A binder for this site on phosphoribosylpyrophosphate synthetase from Bacteroidota faces a mixed chemical problem. Hydrophobic side chains lie close to charged ones, and covering the former can strip water from the latter. All structures and binding changes described here are computational predictions, not experimental observations.

The target sequence is: MKYYDTLIEAINALKLKGFTQDFNVKEDTIYCPVLKMNYKPKEFEIVEKHRFEGMSSVDDNSILYAISTKSGVKGLLVDSYGIYSSVSKEMLDKLK

The starting nanobody is: AVQLQASGGGFVQPGGSLRLSCAASGFTSVILGRGWFRQAPGKEREFVSAISFLDGSTYYADSVKGRFTISRDNSKNTVYLQMNSLRAEDTATYYCAATNVVNVTGLSEDSVNYWGQGTQVTVSS

Predicted starting complex, target first:
């Protein structure tokens, strides 16, 4: 497991490893805006997961996921670790 | 869910100035950037400006560079768009946006996680 001091440091390091796409959570999928593709939980793998606290640009904890899809797309998902996630049970279990 | 409230629109003469505000509430997801889009009648919604919450970098559409300035006030969870030297072609409904994607340099509608309701800006003599 690799350790990063800040979210920015982690993002930059993961981009050098080829995680250059952006992902967003869209209901039961993650979505890549550049490719306009949705991926269900069974269609992607979380390669790295990093938790950060006290970021100056956000008020709460954040989690950075390095994700690789079965189709070979590598990218980043940043989410706030909070109690109000509105995703399916399957997606929640995947991202935990 | 994040709620975004845009305000500050109005009627202004060419060459005038307006300042738009976008207040955010309901923080249940990380927000890595905020921005503004606009839509004139009969046209597609287009990017205007964005600010990264990761490093404070600002980005502007070519059509507004040098005239518009985006800024933030973290204590009020508010982003501003100072619009100077307004032109007729700036007439549009302005929408504020929030995103949790890393790359805000060419923010597209598909990258936006949360939209505010629009505020009308009308530039006419």
């Amino acid at each position: 497991m690799k350790y990063y001091d800040t979210l920015i440091e982690a993002i930059n390091a993961l981009k050098l490893k080829g995680f250059t796409q952006d992902f967003n959570v869209k209901e039961d999928t993650i979505y890549c805006p550049v490719l306009k593709m949705n991926y269900k939980p069974k269609e992607f793998e979380i390669v790295e997961k990093h938790r950060f606290e006290g970021m100056s640009s956000v008020d709460d904890n954040s989690i950075l996921y390095a994700i690789s899809t079965k189709s070979g797309v590598k990218g980043l998902l940043v989410d706030s670790y909070g109690i109000y996630s509105s995703v399916s049970k399957e997606m929640l279990d995947k991202l935990k | 869910a994040v709620q975004l409230q845009a305000s500050g629109g109005g009627f202004v003469q060419p060459g005038g100035s307006l300042r738009l505000s976008c207040a955010a509430s309901g923080f249940t997801s990380v927000i890595l950037g905020r921005g503004w889009f606009r839509q004139a009648p009969g046209k597609e919604r287009e990017f205007v400006s964005a600010i990264s919450f990761l490093d404070g970098s600002t980005y502007y559409a070519d059509s507004v560079k040098g005239r518009f300035t985006i800024s933030r006030d973290n204590s009020k969870n508010t982003v501003y768009l100072q619009m100077n030297s307004l032109r007729a072609e700036d007439t549009a409904t302005y929408y504020c946006a929030a995103t949790n994607v890393v790359n805000v340099t060419g923010l597209s509608e598909d990258s936006v996680n949360y939209w505010g309701q629009g505020t009308q800006v009308t530039v006419s003599s």

Numbering is sequential along each chain. Each trial edits the reference, the best design so far. Edited residues belong to the binder, and their contact partners to the target.

Trial 1 makes T28K and V30F in CDR1, where Thr28 grazes target Ser80 and Val30 rests against Ser62 and Val78. Predicted affinity is about the same, so the start remains the reference. Lys28 meets Asp59 and Phe30 moves to Leu7 and Ile8, apparently an even exchange of contacts.

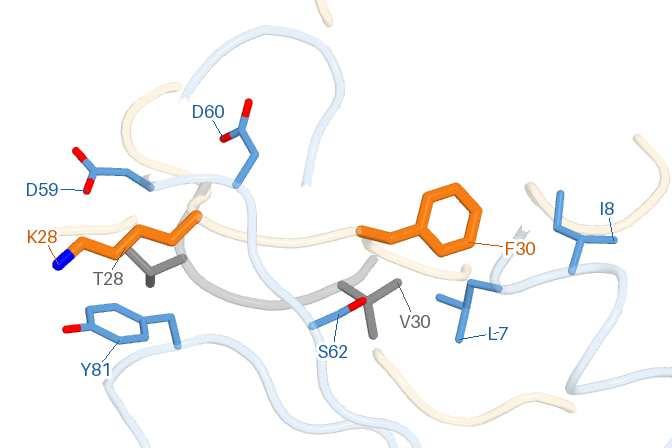
T28K and V30F near target Leu7, Ile8 and Asp59, with old side chains gray, new ones orange and target residues blue. In every panel, a dashed line is a polar contact in that particular model; a bond that most other predictions lack is treated as absent in the text.

Trial 2 pairs V30G with V101I in CDR3, where Val101 lies against target Asp22. Predicted affinity is higher, and both edits are kept. Ile101 still meets Asp22, but the pose shifts: binder Phe27 reaches Asp59, and the backbones of Thr28 and Ser29 hydrogen-bond to Asp60. Glycine may let CDR1 settle there, although neither edit is tested alone.

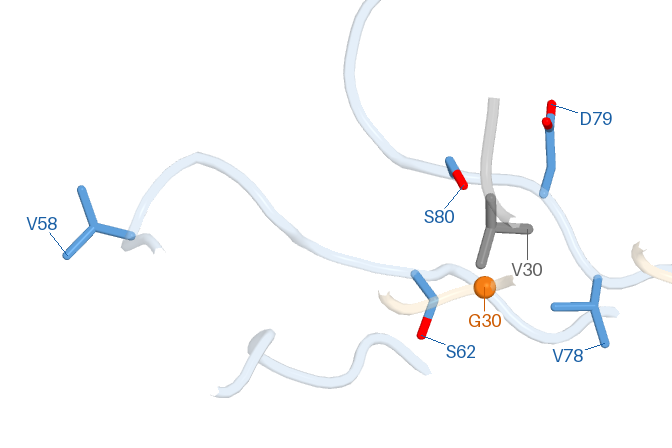
V30G beside target Ser62, Val78 and Ser80.

Trial 3 combines I31T, at a residue with no stable contact, and I101L, beside target Asp22. The reference stands, as predicted affinity hardly moves. Leu101 extends to Asn24 and Pro33, but packing lost at binder Leu32 and Asn100 may offset this.

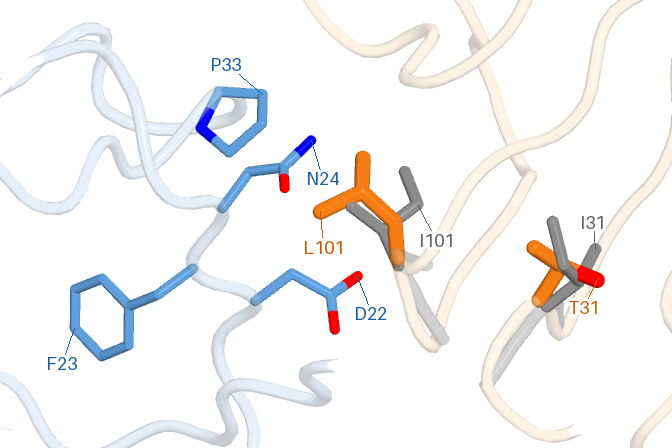
I101L and I31T, with target Asp22, Asn24 and Pro33.

Trial 4 makes L54I and T105A. Leu54, in CDR2, touches the target's helical Ile8 and Ile11, while Thr105 has no lasting partner. The pair has higher predicted affinity and becomes the reference. Ile54 touches only Ile11 and Ala105 gains no partner, so the contacts do not explain the improvement.

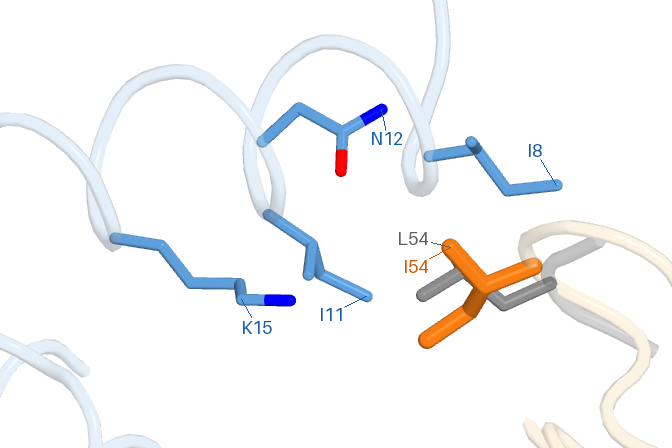
L54I beside target Ile8 and Ile11.

Trial 5 makes L32H, replacing a leucine that lies against target Leu7, Ile11 and Val78. Predicted affinity is much lower, and leucine stays. His32 loses Ile11, the pose shifts, and the CDR1 backbone bonds to Asp60 disappear. A polar ring probably suits this hydrophobic patch poorly.

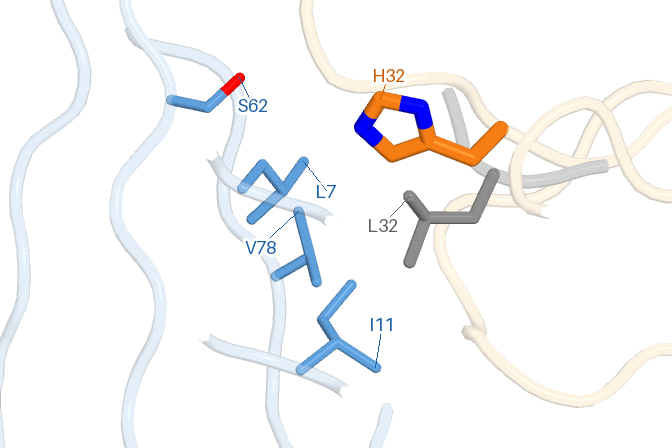
L32H among target Leu7, Ile11 and Val78.

Trial 6 introduces N100R and N103T. Asn100 touches target Val78 and hydrogen-bonds to its backbone, while the backbone of Asn103 bonds to Asp22. With lower predicted affinity, the pair is dropped. The old contacts survive, Arg100 adds a salt bridge to Asp79, and Thr103 adds a bond to Asp22. The contacts alone do not explain the loss, though dehydrating charged groups may cost more than pairing them returns.

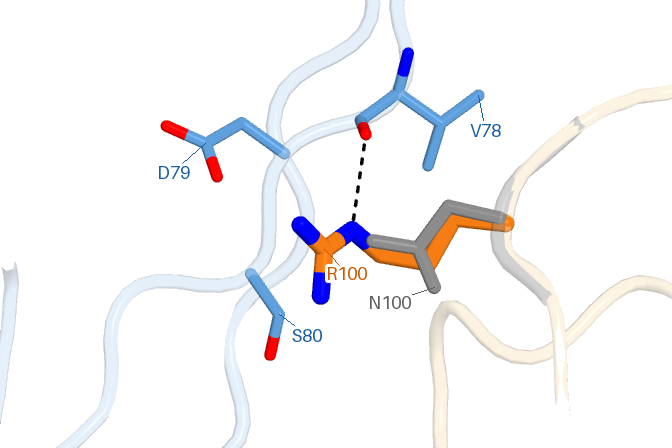
N100R beside target Val78 and Asp79.

Trial 7 makes G26S and V102N. Gly26 only brushes target Asp60, whereas Val102 rests on Ile11 and bonds through its backbone to Asp22. Predicted affinity is lower, so neither edit is kept. Asn102 retains the backbone bond but loses Ile11, and CDR1 loses hydrogen bonds to Asp60. Either loss could be responsible.

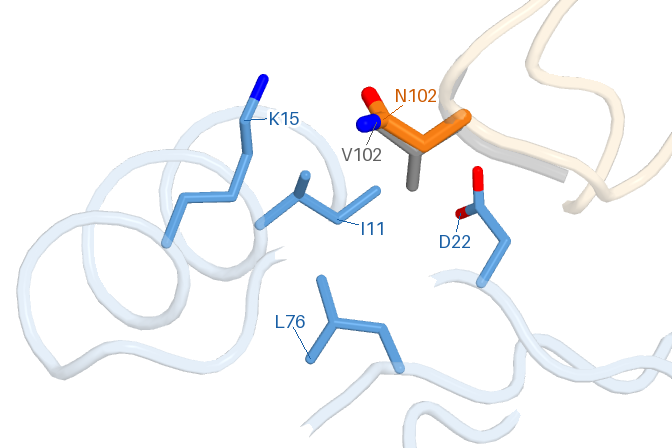
V102N near target Ile11, Lys15 and Asp22.

Trial 8 combines G30L and L32V. Gly30 skims the surface, and Leu32 covers target Leu7, Ile11 and Val78. The variant is set aside with much lower predicted affinity. Leu30 meets Ser62 and Ser80, but Val32 scarcely reaches Leu7, and the backbone bonds to Asp60 are lost. Valine is probably too short for the patch, and bulk at position 30 may also displace the loop.

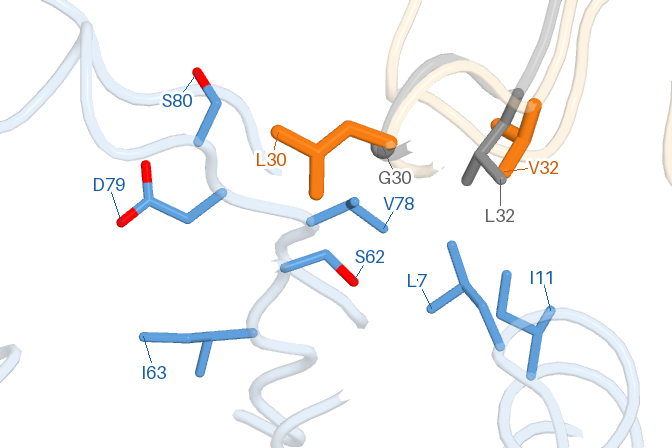
G30L and L32V near target Leu7, Ser62, Val78 and Ser80.

Trial 9 makes V102T alone, at the valine touching target Ile11 and Asp22. Predicted affinity is higher, giving a new reference. Thr102 keeps both contacts, and now packs against and hydrogen-bonds to Lys15 and Asp22. Threonine has nearly the shape of valine, so its methyl group can plausibly serve Ile11 while its hydroxyl serves the charged neighbors.

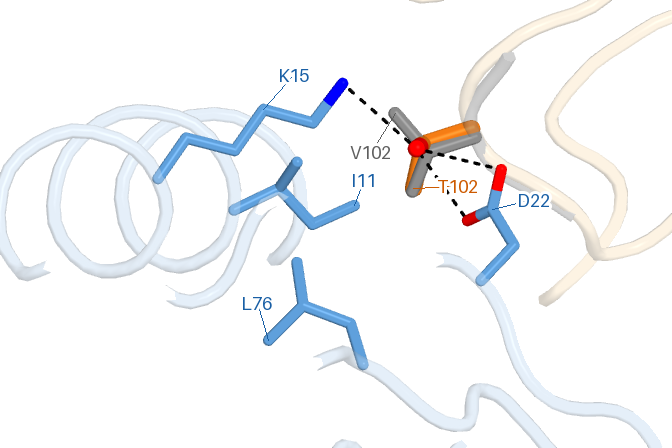
V102T near target Ile11, Lys15 and Asp22.

Trial 10 tests F27L, where the ring lies on target Asp59 and Asp60. Predicted affinity is essentially unchanged, and phenylalanine stays. Leu27 touches the same pair, suggesting that this contact does not require an aromatic ring.

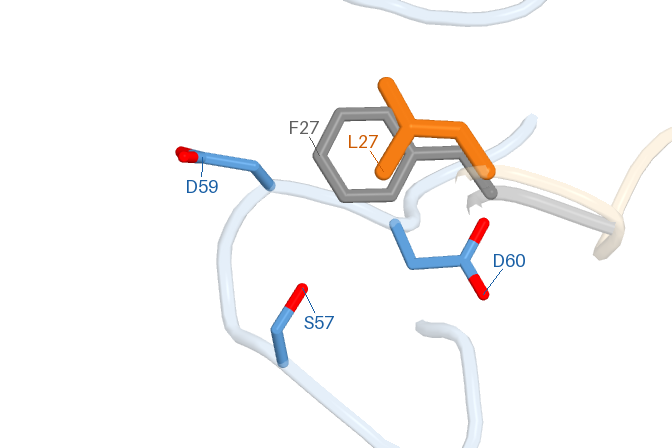
F27L beside target Asp59 and Asp60.

Trial 11 makes S29A and G30I. Ser29 hydrogen-bonds to target Asp60 through both backbone and side chain, while Gly30 makes only glancing contact. Lower predicted affinity leaves the reference in place. Both new residues hardly touch the target, and binder Phe27 loses its packing. The missing hydroxyl, the added bulk, or both may unseat CDR1.

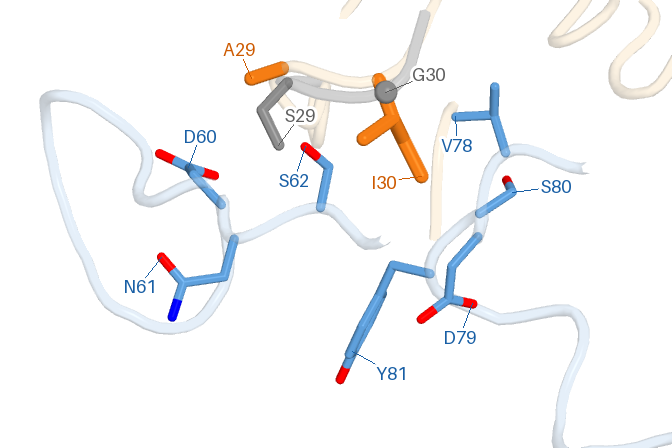
S29A and G30I near target Asp60, Ser62 and Ser80.

Trial 12 introduces T28N and I101R. The Thr28 backbone bonds to target Asp60, and Ile101 rests on Asp22. Predicted affinity is much lower, and both edits are discarded. Arg101 forms a salt bridge to Asp22 and hydrogen bonds nearby, and Asn28 bonds to the Asp59 backbone. However, the pose shifts and binder Ser29 loses bonds to Asp60, so the new polar contacts may come at the expense of the overall fit.

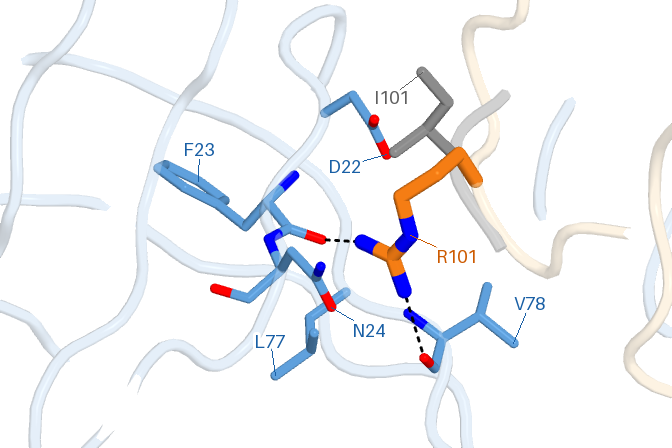
I101R near target Asp22, Phe23, Asn24 and Val78.

Trial 13 makes N100T and S111T, at residues touching target Val78 and Pro33, respectively. The reference holds, with no clear difference in predicted affinity. Both threonines keep the packing, although Thr100 lacks the bond to the Val78 backbone. Gains elsewhere, such as binder Phe27 reaching Tyr81, may balance the losses.

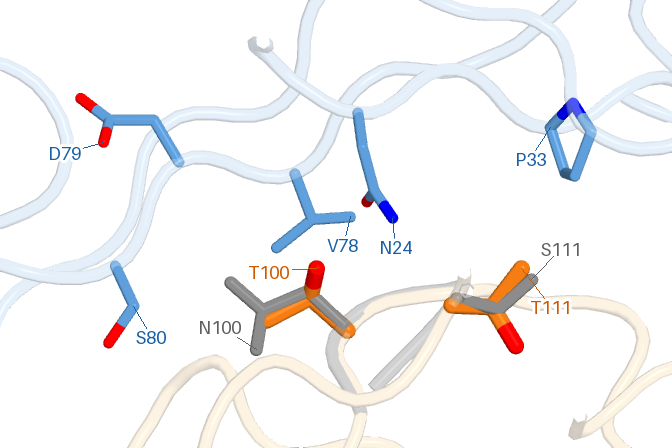
N100T and S111T with target Val78 and Pro33.

Trial 14 pairs G26R with S29K, changing the glycine that brushes target Asp60 and the serine bonded to it. Predicted affinity stays level, and the pair is not adopted. Lys29 turns to Glu53 and CDR1 loses contacts with Asp60, but a salt bridge from Arg26 to Asp59 may compensate.

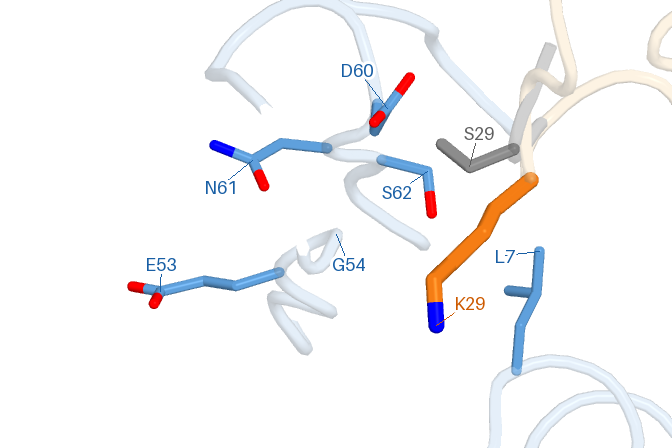
S29K near target Glu53 and Asp60.

Trial 15 makes G26K and T28Q, at the same glycine and the threonine whose backbone bonds to target Asp60. Predicted affinity is again similar, and the reference is retained. Lys26 pairs with Asp59 and Gln28 bonds to Ser80, while binder Phe27 loses its packing. This acidic target loop seems to accept alternative polar arrangements.

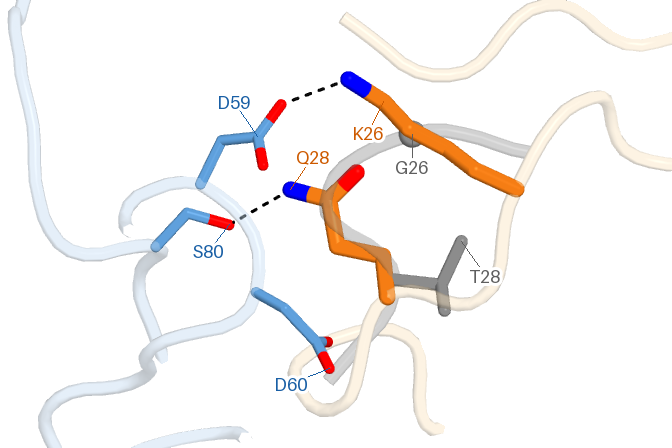
G26K and T28Q near target Asp59, Asp60 and Ser80.

Trial 16 introduces F27Y and S111Y. Phe27 lies on target Asp59 and Asp60, and Ser111 on Pro33. The variant has lower predicted affinity and is dropped. The tyrosines keep those contacts and Tyr27 adds Tyr81, but binder Asp110 loses its backbone bond to Lys26. A large ring at position 111 may disturb its neighbor, though the edits are not separated.

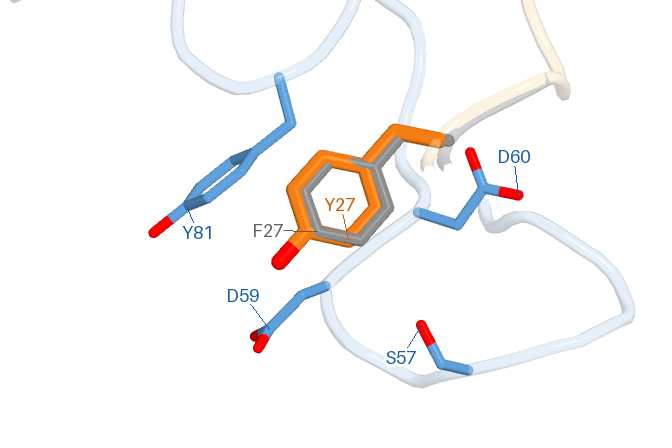
F27Y near target Asp59, Asp60 and Tyr81.

Trial 17 combines T102Y with S111Y. Thr102 sits among target Ile11, Lys15 and Asp22, and Ser111 touches Pro33. Predicted affinity is much lower, and the reference stays. No reliable pose emerges, so new contacts cannot be assigned. Tyrosine may be too large for position 102, although S111Y may contribute.

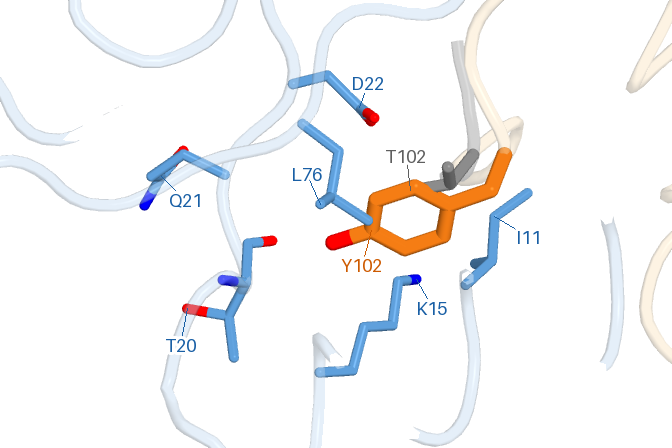
T102Y laid onto the earlier pose, near target Ile11, Lys15 and Asp22.

The best design overall comes from trial 9. It carries V30G, L54I, V101I, V102T and T105A, and its predicted affinity is much higher than that of the start, with a confidently modelled interface.

Its sequence is: AVQLQASGGGFVQPGGSLRLSCAASGFTSGILGRGWFRQAPGKEREFVSAISFIDGSTYYADSVKGRFTISRDNSKNTVYLQMNSLRAEDTATYYCAATNITNVAGLSEDSVNYWGQGTQVTVSS

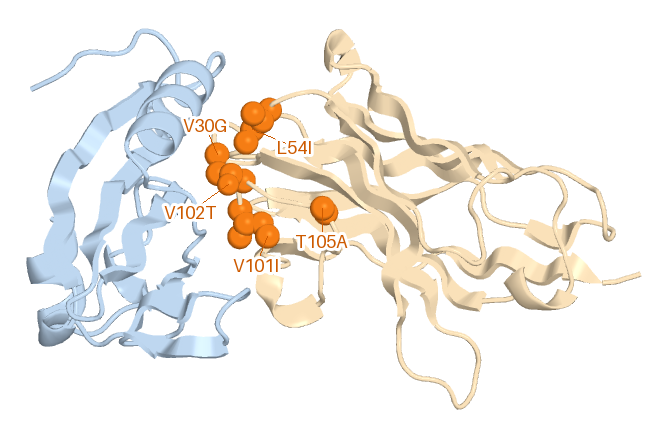
The final complex, with the target pale blue, the binder pale orange and side chains that differ from the start as orange spheres.

The predictions favor a binder that covers target Leu7, Ile11 and Val78 with leucine at position 32, supported by aliphatic side chains at 54 and 101. At position 102 they favor threonine, which reaches Ile11 while hydrogen-bonding to Lys15 and Asp22. In CDR1, phenylalanine or leucine at 27, serine at 29 and glycine at 30 suit the target's Asp59 and Asp60 loop, although other polar arrangements fare about as well. Binder Asp110 and Asn113 complete the interface with polar contacts to target Tyr31, Lys36 and Asn24.

The predictions disfavor histidine at 32. Paired edits also caution against a shorter residue there, leucine or isoleucine at 30, arginine at 100 or 101, asparagine at 102, and tyrosine at 102 or 111. On this surface, matching size and polarity appears to matter more than adding contacts.